Student: The target is a cytoplasmic protein from Streptomyces, or possibly one domain of it.

Target sequence: MTLTGERLQRAARRTADALPGTTSSRPFSPGLDVRKVAGKVFLIVTDDPGERIITVKAEPEHGRRLRAAYPSIGVGRYLDKTHWISVGAGPGVTAALVEELVTDSYDLVRS

Starting binder: MTEKEVLEKLEELMKKLEEAIKKYKKEKDYKKMEKVVGEINEKILVTVADASPEIFAKGFLVMKLTARRVEKMLEEYERRNQ

Backbone model:
Amino acid sequence: MTLTGERLQRAARRTADALPGTTSSRPFSPGLDVRKVAGKVFLIVTDDPGERIITVKAEPEHGRRLRAAYPSIGVGRYLDKTHWISVGAGPGVTAALVEELVTDSYDLVRS
Amino acid sequence: MTEKEVLEKLEELMKKLEEAIKKYKKEKDYKKMEKVVGEINEKILVTVADASPEIFAKGFLVMKLTARRVEKMLEEYERRNQ
Repeated sequence: MTLTGERLQRAARRTADALPGTTSSRPFSPGLDVRKVAGKVFLIVTDDPGERIITVKAEPEHGRRLRAAYPSIGVGRYLDKTHWISVGAGPGVTAALVEELVTDSYDLVRS
Repeated sequence: MTEKEVLEKLEELMKKLEEAIKKYKKEKDYKKMEKVVGEINEKILVTVADASPEIFAKGFLVMKLTARRVEKMLEEYERRNQ
């Protein structure tokens, strides 16, 4: 089942916070936080532009397939469009998919 | 990093953004411009992520406005040359 944007972001945060070595950078701008491992950002949680999304790193080929398959997955906002995708609520975006994408991003930035 | 060091690094990265935009505008390589700006924006994000709210907000605003500038330049170029 499709998640709301708030539930999508909550699932992403829960997944990231369960992964070893994750730090949140702080705080705060409203609606914006990041998760890092080994000094590298792997999850960005933003409300931009008035939309509740997450942004994660993805292997370029996998990112292309995701963007083709899911209407609410697009290129990473403000970042290198080859390596980053932005995920909003939409058809097929389940908690399981969010958990997979966050975990994949974590693994990519750690290696 | 101290806040002074963060602000100095942010200023350095902002200069690199403008240098990249100038370079790739001259070369008419707007796809490369967009890619390189995205790479510099990632460095800005890392630089400001643990800083005060004010510095983080400034860095994020720089990333956002610069990306929007480049998108507009690419769209205008493609419209005129397609």

Nothing here has been assayed; the structures and all effects on binding are a model's predictions.

Does the V46N mutant retain less affinity than the starting binder?

Tutor: No, it is predicted to hold far more. Val46, in the binder's second helix, only grazes the target's Gly39 and Val41. Asn46 rests against Lys40 and hydrogen-bonds to the backbone of Val41, while binder Phe56 gains contact with target Phe28. The amide probably helps by satisfying a strand's backbone, which valine's side chain cannot do. This mutant becomes the current lead.

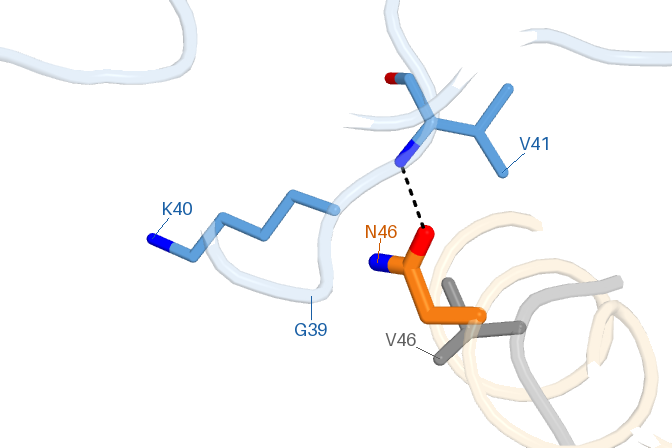
V46N beside target Gly39, Lys40 and Val41, with the old side chain gray, the new one orange and target residues blue. In every panel, a dashed line is a polar contact in that particular model; the text follows the consensus of the predictions, so the two can differ.

Student: Does F56I with A67E bind less well than the current lead?

Tutor: Yes, less well in the model. Both sit in the third helix. Phe56 lies against the target's Phe28, Leu32 and Val34, whereas Ile56 merely brushes Ser25. Glu67 keeps alanine's contact with target Tyr78, bonds to its backbone and takes a salt bridge to Lys81, which binder Glu34 loses. Lost hydrophobic packing may outweigh the polar gains, but neither change is isolated.

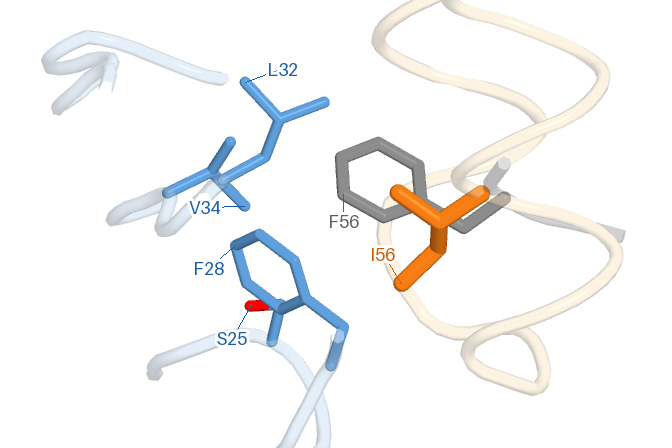
F56I with target Ser25, Phe28, Leu32 and Val34.

Student: True or false: N46Y with A49I strengthens binding.

Tutor: False; predicted binding gets far weaker. Tyr46 keeps the contact with target Lys40 and the backbone bond to Val41. Ile49, also in the second helix, leaves alanine's partner Lys36 for the target's Ser25 and Val34. Further along, binder Glu34 and Lys35 lose their salt bridges to Lys81 and Asp80. The added bulk may shift the helix, though either change could be responsible.

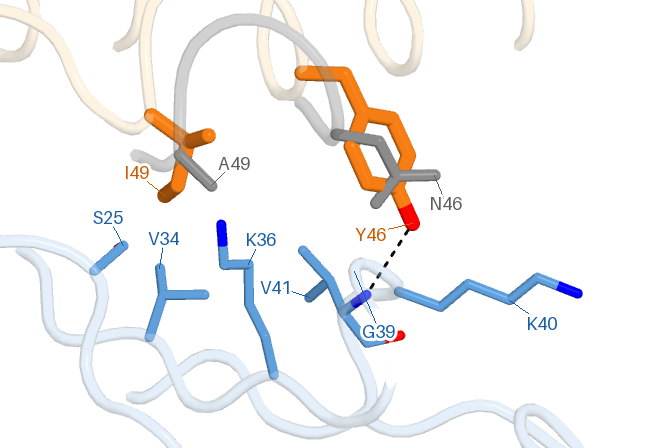
A49I and N46Y with target Ser25, Val34, Lys36, Lys40 and Val41.

Student: Does E34D make this a better or a worse binder?

Tutor: Neither; it is expected to stay comparable. In the second helix, Glu34 both leans on target Lys81 and forms a salt bridge with it. The shorter Asp34 keeps only the bridge, suggesting that charge matters more than length here. The current lead stays.

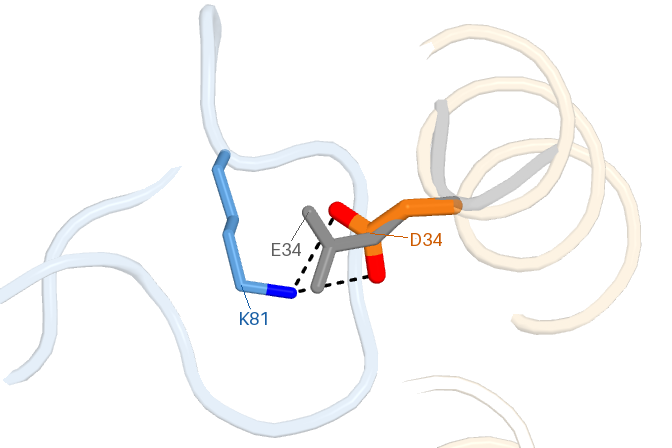
E34D with target Lys81.

Student: Does the F56Y mutant retain less affinity than the current lead?

Tutor: Yes, far less, by prediction. Tyr56 holds on to target Leu32 but loses Phe28 and Val34. Binder Pro53 also loses Phe28, and Phe60 loses Thr46. A hydroxyl is costly to bury without a partner, so it plausibly unseats the ring from this hydrophobic patch.

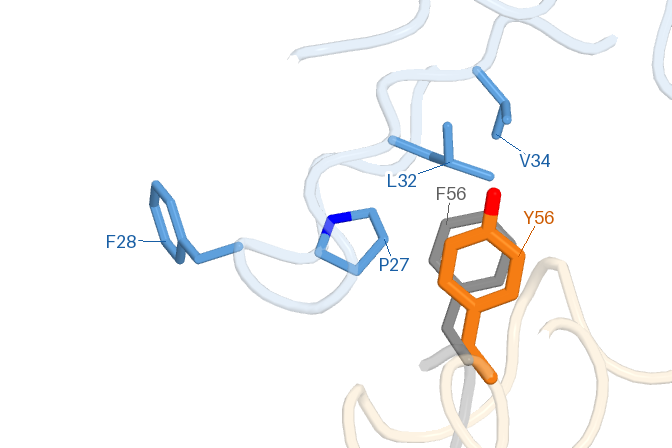
F56Y with target Pro27, Phe28, Leu32 and Val34.

Student: Does E42D bind less well?

Tutor: Yes, much less well in the model. Glu42, in the second helix, forms a salt bridge with target Lys57, and both packs against and hydrogen-bonds to Trp84. Asp42 loses those partners. It touches Leu79 and bonds to the backbone of Asp80, close to that residue's like charge. Aspartate seems too short to deliver its charge to Lys57.

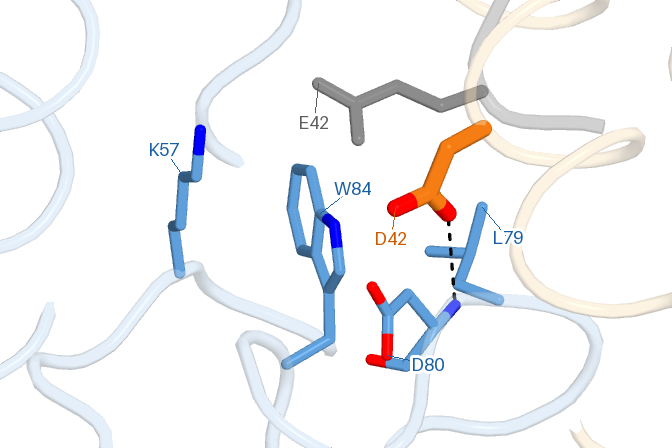
E42D with target Lys57, Leu79, Asp80 and Trp84.

Student: True or false: N41H with K64F strengthens binding.

Tutor: False; it is computed to be far weaker. In the current lead, second-helix Asn41 bonds to the backbone of target Tyr78, while third-helix Lys64 lies against Tyr78 and pairs with Asp48. Phenylalanine cannot supply that charge. However, the model finds no reliable placement for this mutant, so its contacts and each change's share are unknown.

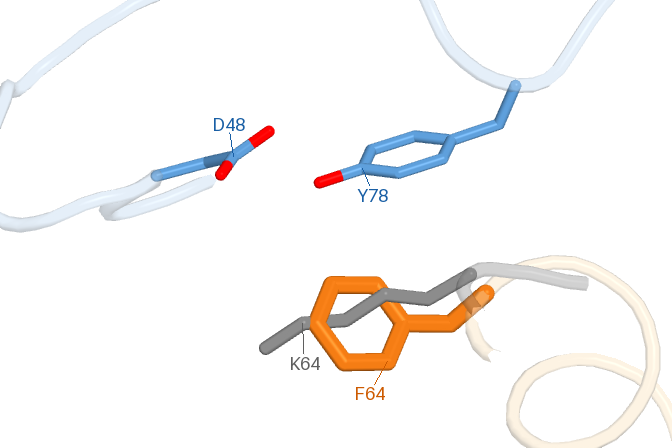
K64F with target Asp48 and Tyr78.

Student: Is the binder better or worse with D50I?

Tutor: Worse, the model says. Asp50, late in the second helix, packs against target Lys36 and forms a salt bridge with it. Ile50 only skims Lys36 and Gly39, and several third-helix contacts go too. A hydrophobic side chain is probably a poor substitute for the acid beside this lysine.

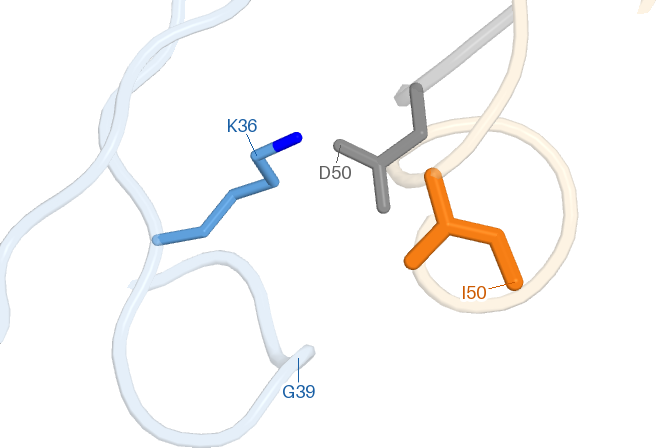
D50I with target Lys36 and Gly39.

Student: Does the G38F mutant retain less affinity?

Tutor: Yes, it is predicted to retain less. Gly38, in the second helix, hardly meets the target's loop. Phe38 presses against Tyr78, Leu79, Asp80 and Lys81 there, but binder Lys35 loses its salt bridge to Asp80. The ring may act as a wedge, so more contact need not mean a better fit.

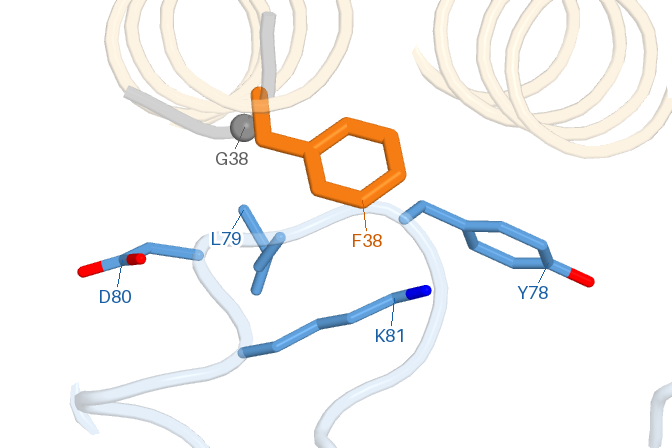
G38F with target Tyr78, Leu79, Asp80 and Lys81.

Student: Does F56Y with F60V bind less well?

Tutor: Yes, far less well by prediction, and its position on the target is too uncertain to read contacts. In the current lead, Phe60 sits one helical turn from Phe56 and covers the target's Leu32, Thr46 and Tyr78. Valine would probably cover less, but F56Y alone already does large damage, so the effect of F60V is unclear.

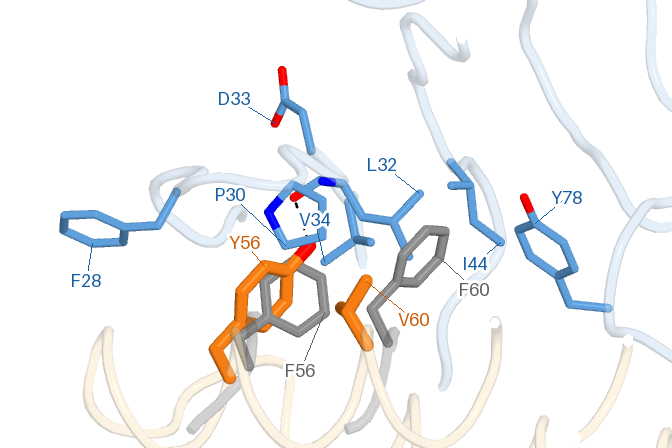
F56Y and F60V with target Phe28, Leu32, Val34, Ile44 and Tyr78.

Student: True or false: K35Y strengthens binding.

Tutor: False; modelled binding is far weaker. Lys35, in the second helix, forms a salt bridge with target Asp80, whereas Tyr35 just rests against it. Neighbouring Glu34 also loses its bridge to target Lys81. This charged loop appears to favor opposite charges over an aromatic ring.

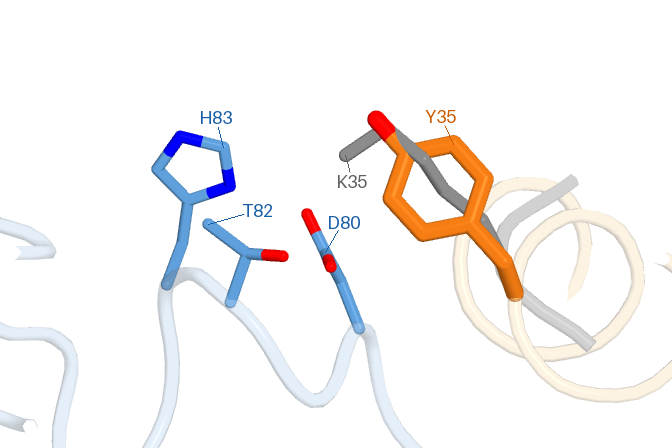
K35Y with target Asp80, Thr82 and His83.

Student: Does A49S give a better or a worse binder?

Tutor: A better one, by prediction. Ala49 simply touches target Lys36, while Ser49 hydrogen-bonds to it. Binder Asn46 gains a backbone bond to Lys36 too, and Phe56 trades target Phe28 for Ser25. Serine likely suits this spot by adding a polar partner with little bulk. The current lead now carries V46N and A49S.

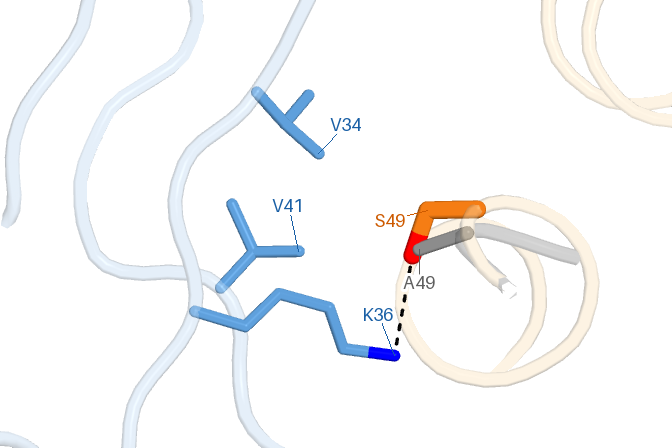
A49S with target Val34, Lys36 and Val41.

Student: Does the E42Q mutant retain less affinity than the current lead?

Tutor: Yes, it is expected to retain far less. Gln42 keeps both the packing and the hydrogen bond with target Trp84, but loses the salt bridge to Lys57. As glutamine nearly matches glutamate in shape, this points to the charge. Together with E42D, it suggests that both charge and reach matter.

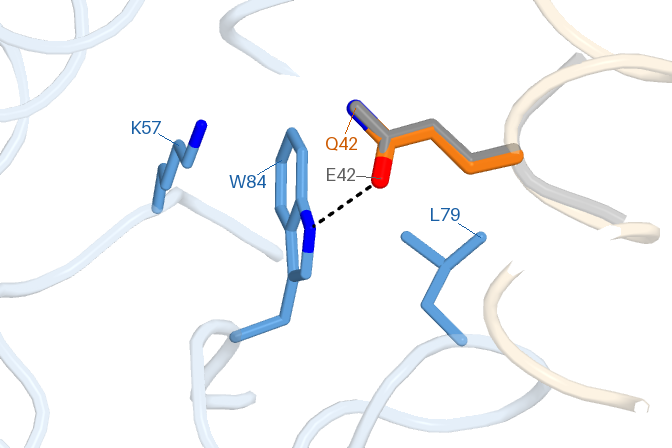
E42Q with target Lys57, Leu79 and Trp84.

Student: Does E42H bind less well?

Tutor: Yes, less well in the model. His42 still lies against target Trp84, but its hydrogen bond goes to the backbone of Val41, and the Lys57 bridge is again absent. Binder Leu45 gains contact with target Val34. These new contacts may explain why the drop is milder than with glutamine.

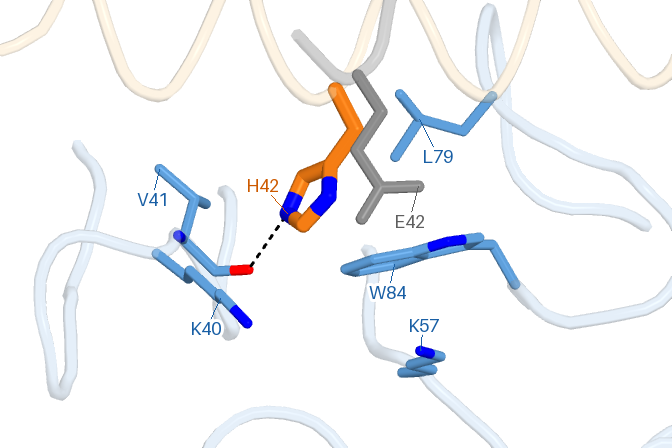
E42H with target Lys40, Val41, Lys57, Leu79 and Trp84.

Student: True or false: L17Q with E34D strengthens binding.

Tutor: True, predicted binding improves. Position 17, in the first helix, makes no lasting target contact as either leucine or glutamine. Asp34 again keeps the salt bridge to target Lys81 without the packing, and binder Glu39 now touches Asp80. E34D alone was neutral on an earlier lead, which hints at a role for Gln17, but the contacts don't explain the gain. Both changes join the current lead.

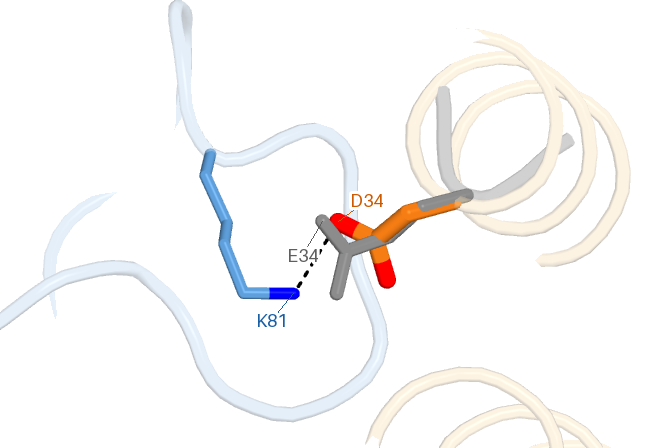
E34D with target Lys81.

Student: Is the binder better or worse with F60K?

Tutor: Far worse, as computed. Of phenylalanine's target partners, Lys60 keeps Leu32 and loses Thr46 and Tyr78. Binder Asn46, Pro53 and Phe56 also shed contacts. A flexible, charged chain probably cannot fill this largely hydrophobic surface as the flat ring does.

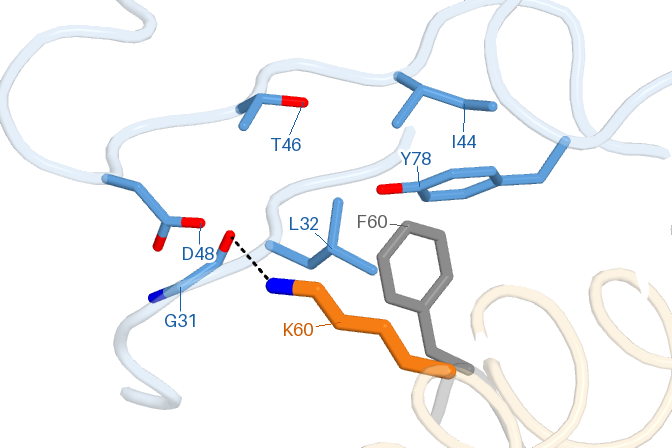
F60K with target Leu32, Ile44, Thr46, Asp48 and Tyr78.

Student: Does the A57Y mutant retain less affinity?

Tutor: No, it is predicted to retain about the same. Ala57, in the third helix, has no steady partner on the target, and Tyr57 only grazes Leu32, while binder Pro53 picks up target Arg26. The position seems to lie at the rim, where a ring is tolerated but adds little. The change is not kept.

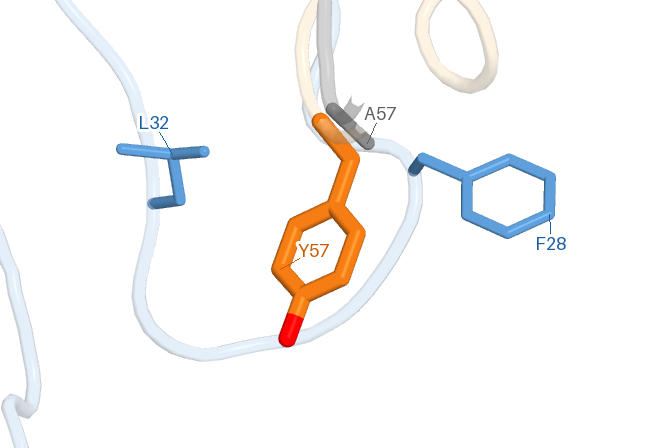
A57Y with target Phe28 and Leu32.

Student: Does G38Q with L45F bind less well?

Tutor: Yes, far less well in the model, which cannot place this mutant with confidence. In the current lead, second-helix Leu45 nestles against the target's Val41 and Ile44, and Gly38 just skirts the loop around Leu79. Both replacements are larger, so crowding is plausible, but neither can be singled out.

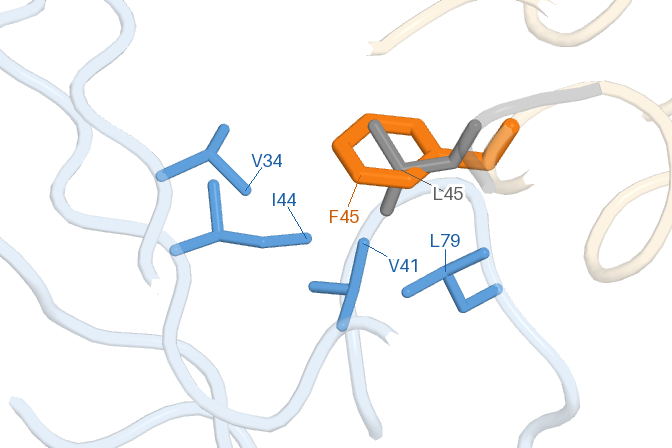
L45F with target Val34, Val41, Ile44 and Leu79.

Student: Which design comes out best overall?

Tutor: The one carrying L17Q, E34D, V46N and A49S. It is predicted to bind far better than the starting binder, with a confidently modelled interface.

Final sequence: MTEKEVLEKLEELMKKQEEAIKKYKKEKDYKKMDKVVGEINEKILNTVSDASPEIFAKGFLVMKLTARRVEKMLEEYERRNQ

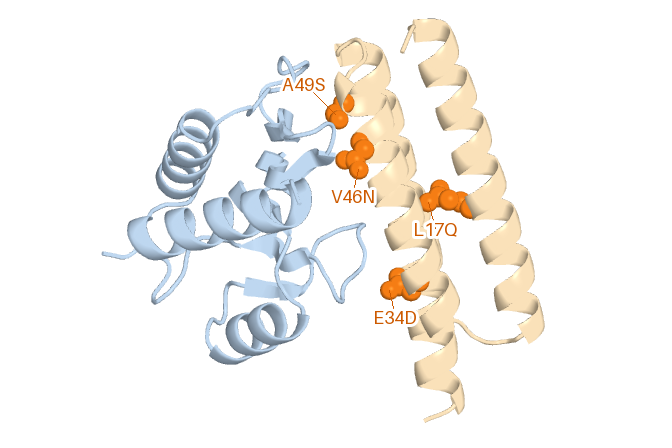
The whole final complex, with the target pale blue, the binder pale orange and side chains that differ from the start as orange spheres.

Student: What does this target want from a binder?

Tutor: The predictions favor a mostly polar second helix with well-placed charges. That means glutamate at 42 for target Lys57 and Trp84, lysine at 35 for Asp80, either acid at 34 for Lys81, and aspartate at 50 for Lys36. Compact hydrogen-bonding side chains add to this, with Asn46 reaching the backbone of target Val41 and Ser49 meeting Lys36.

On the third helix, they favor phenylalanine at 56 and 60, covering the target's surface around Leu32. Binder Asn41, Leu45 and Lys64 also sit in the interface and seem worth keeping, though they were changed only in pairs.

They disfavor shortening or neutralizing Glu42, replacing Lys35 or Asp50 with large uncharged side chains, putting a bulky ring at 38, and introducing a hydroxyl at 56 or a positive charge at 60.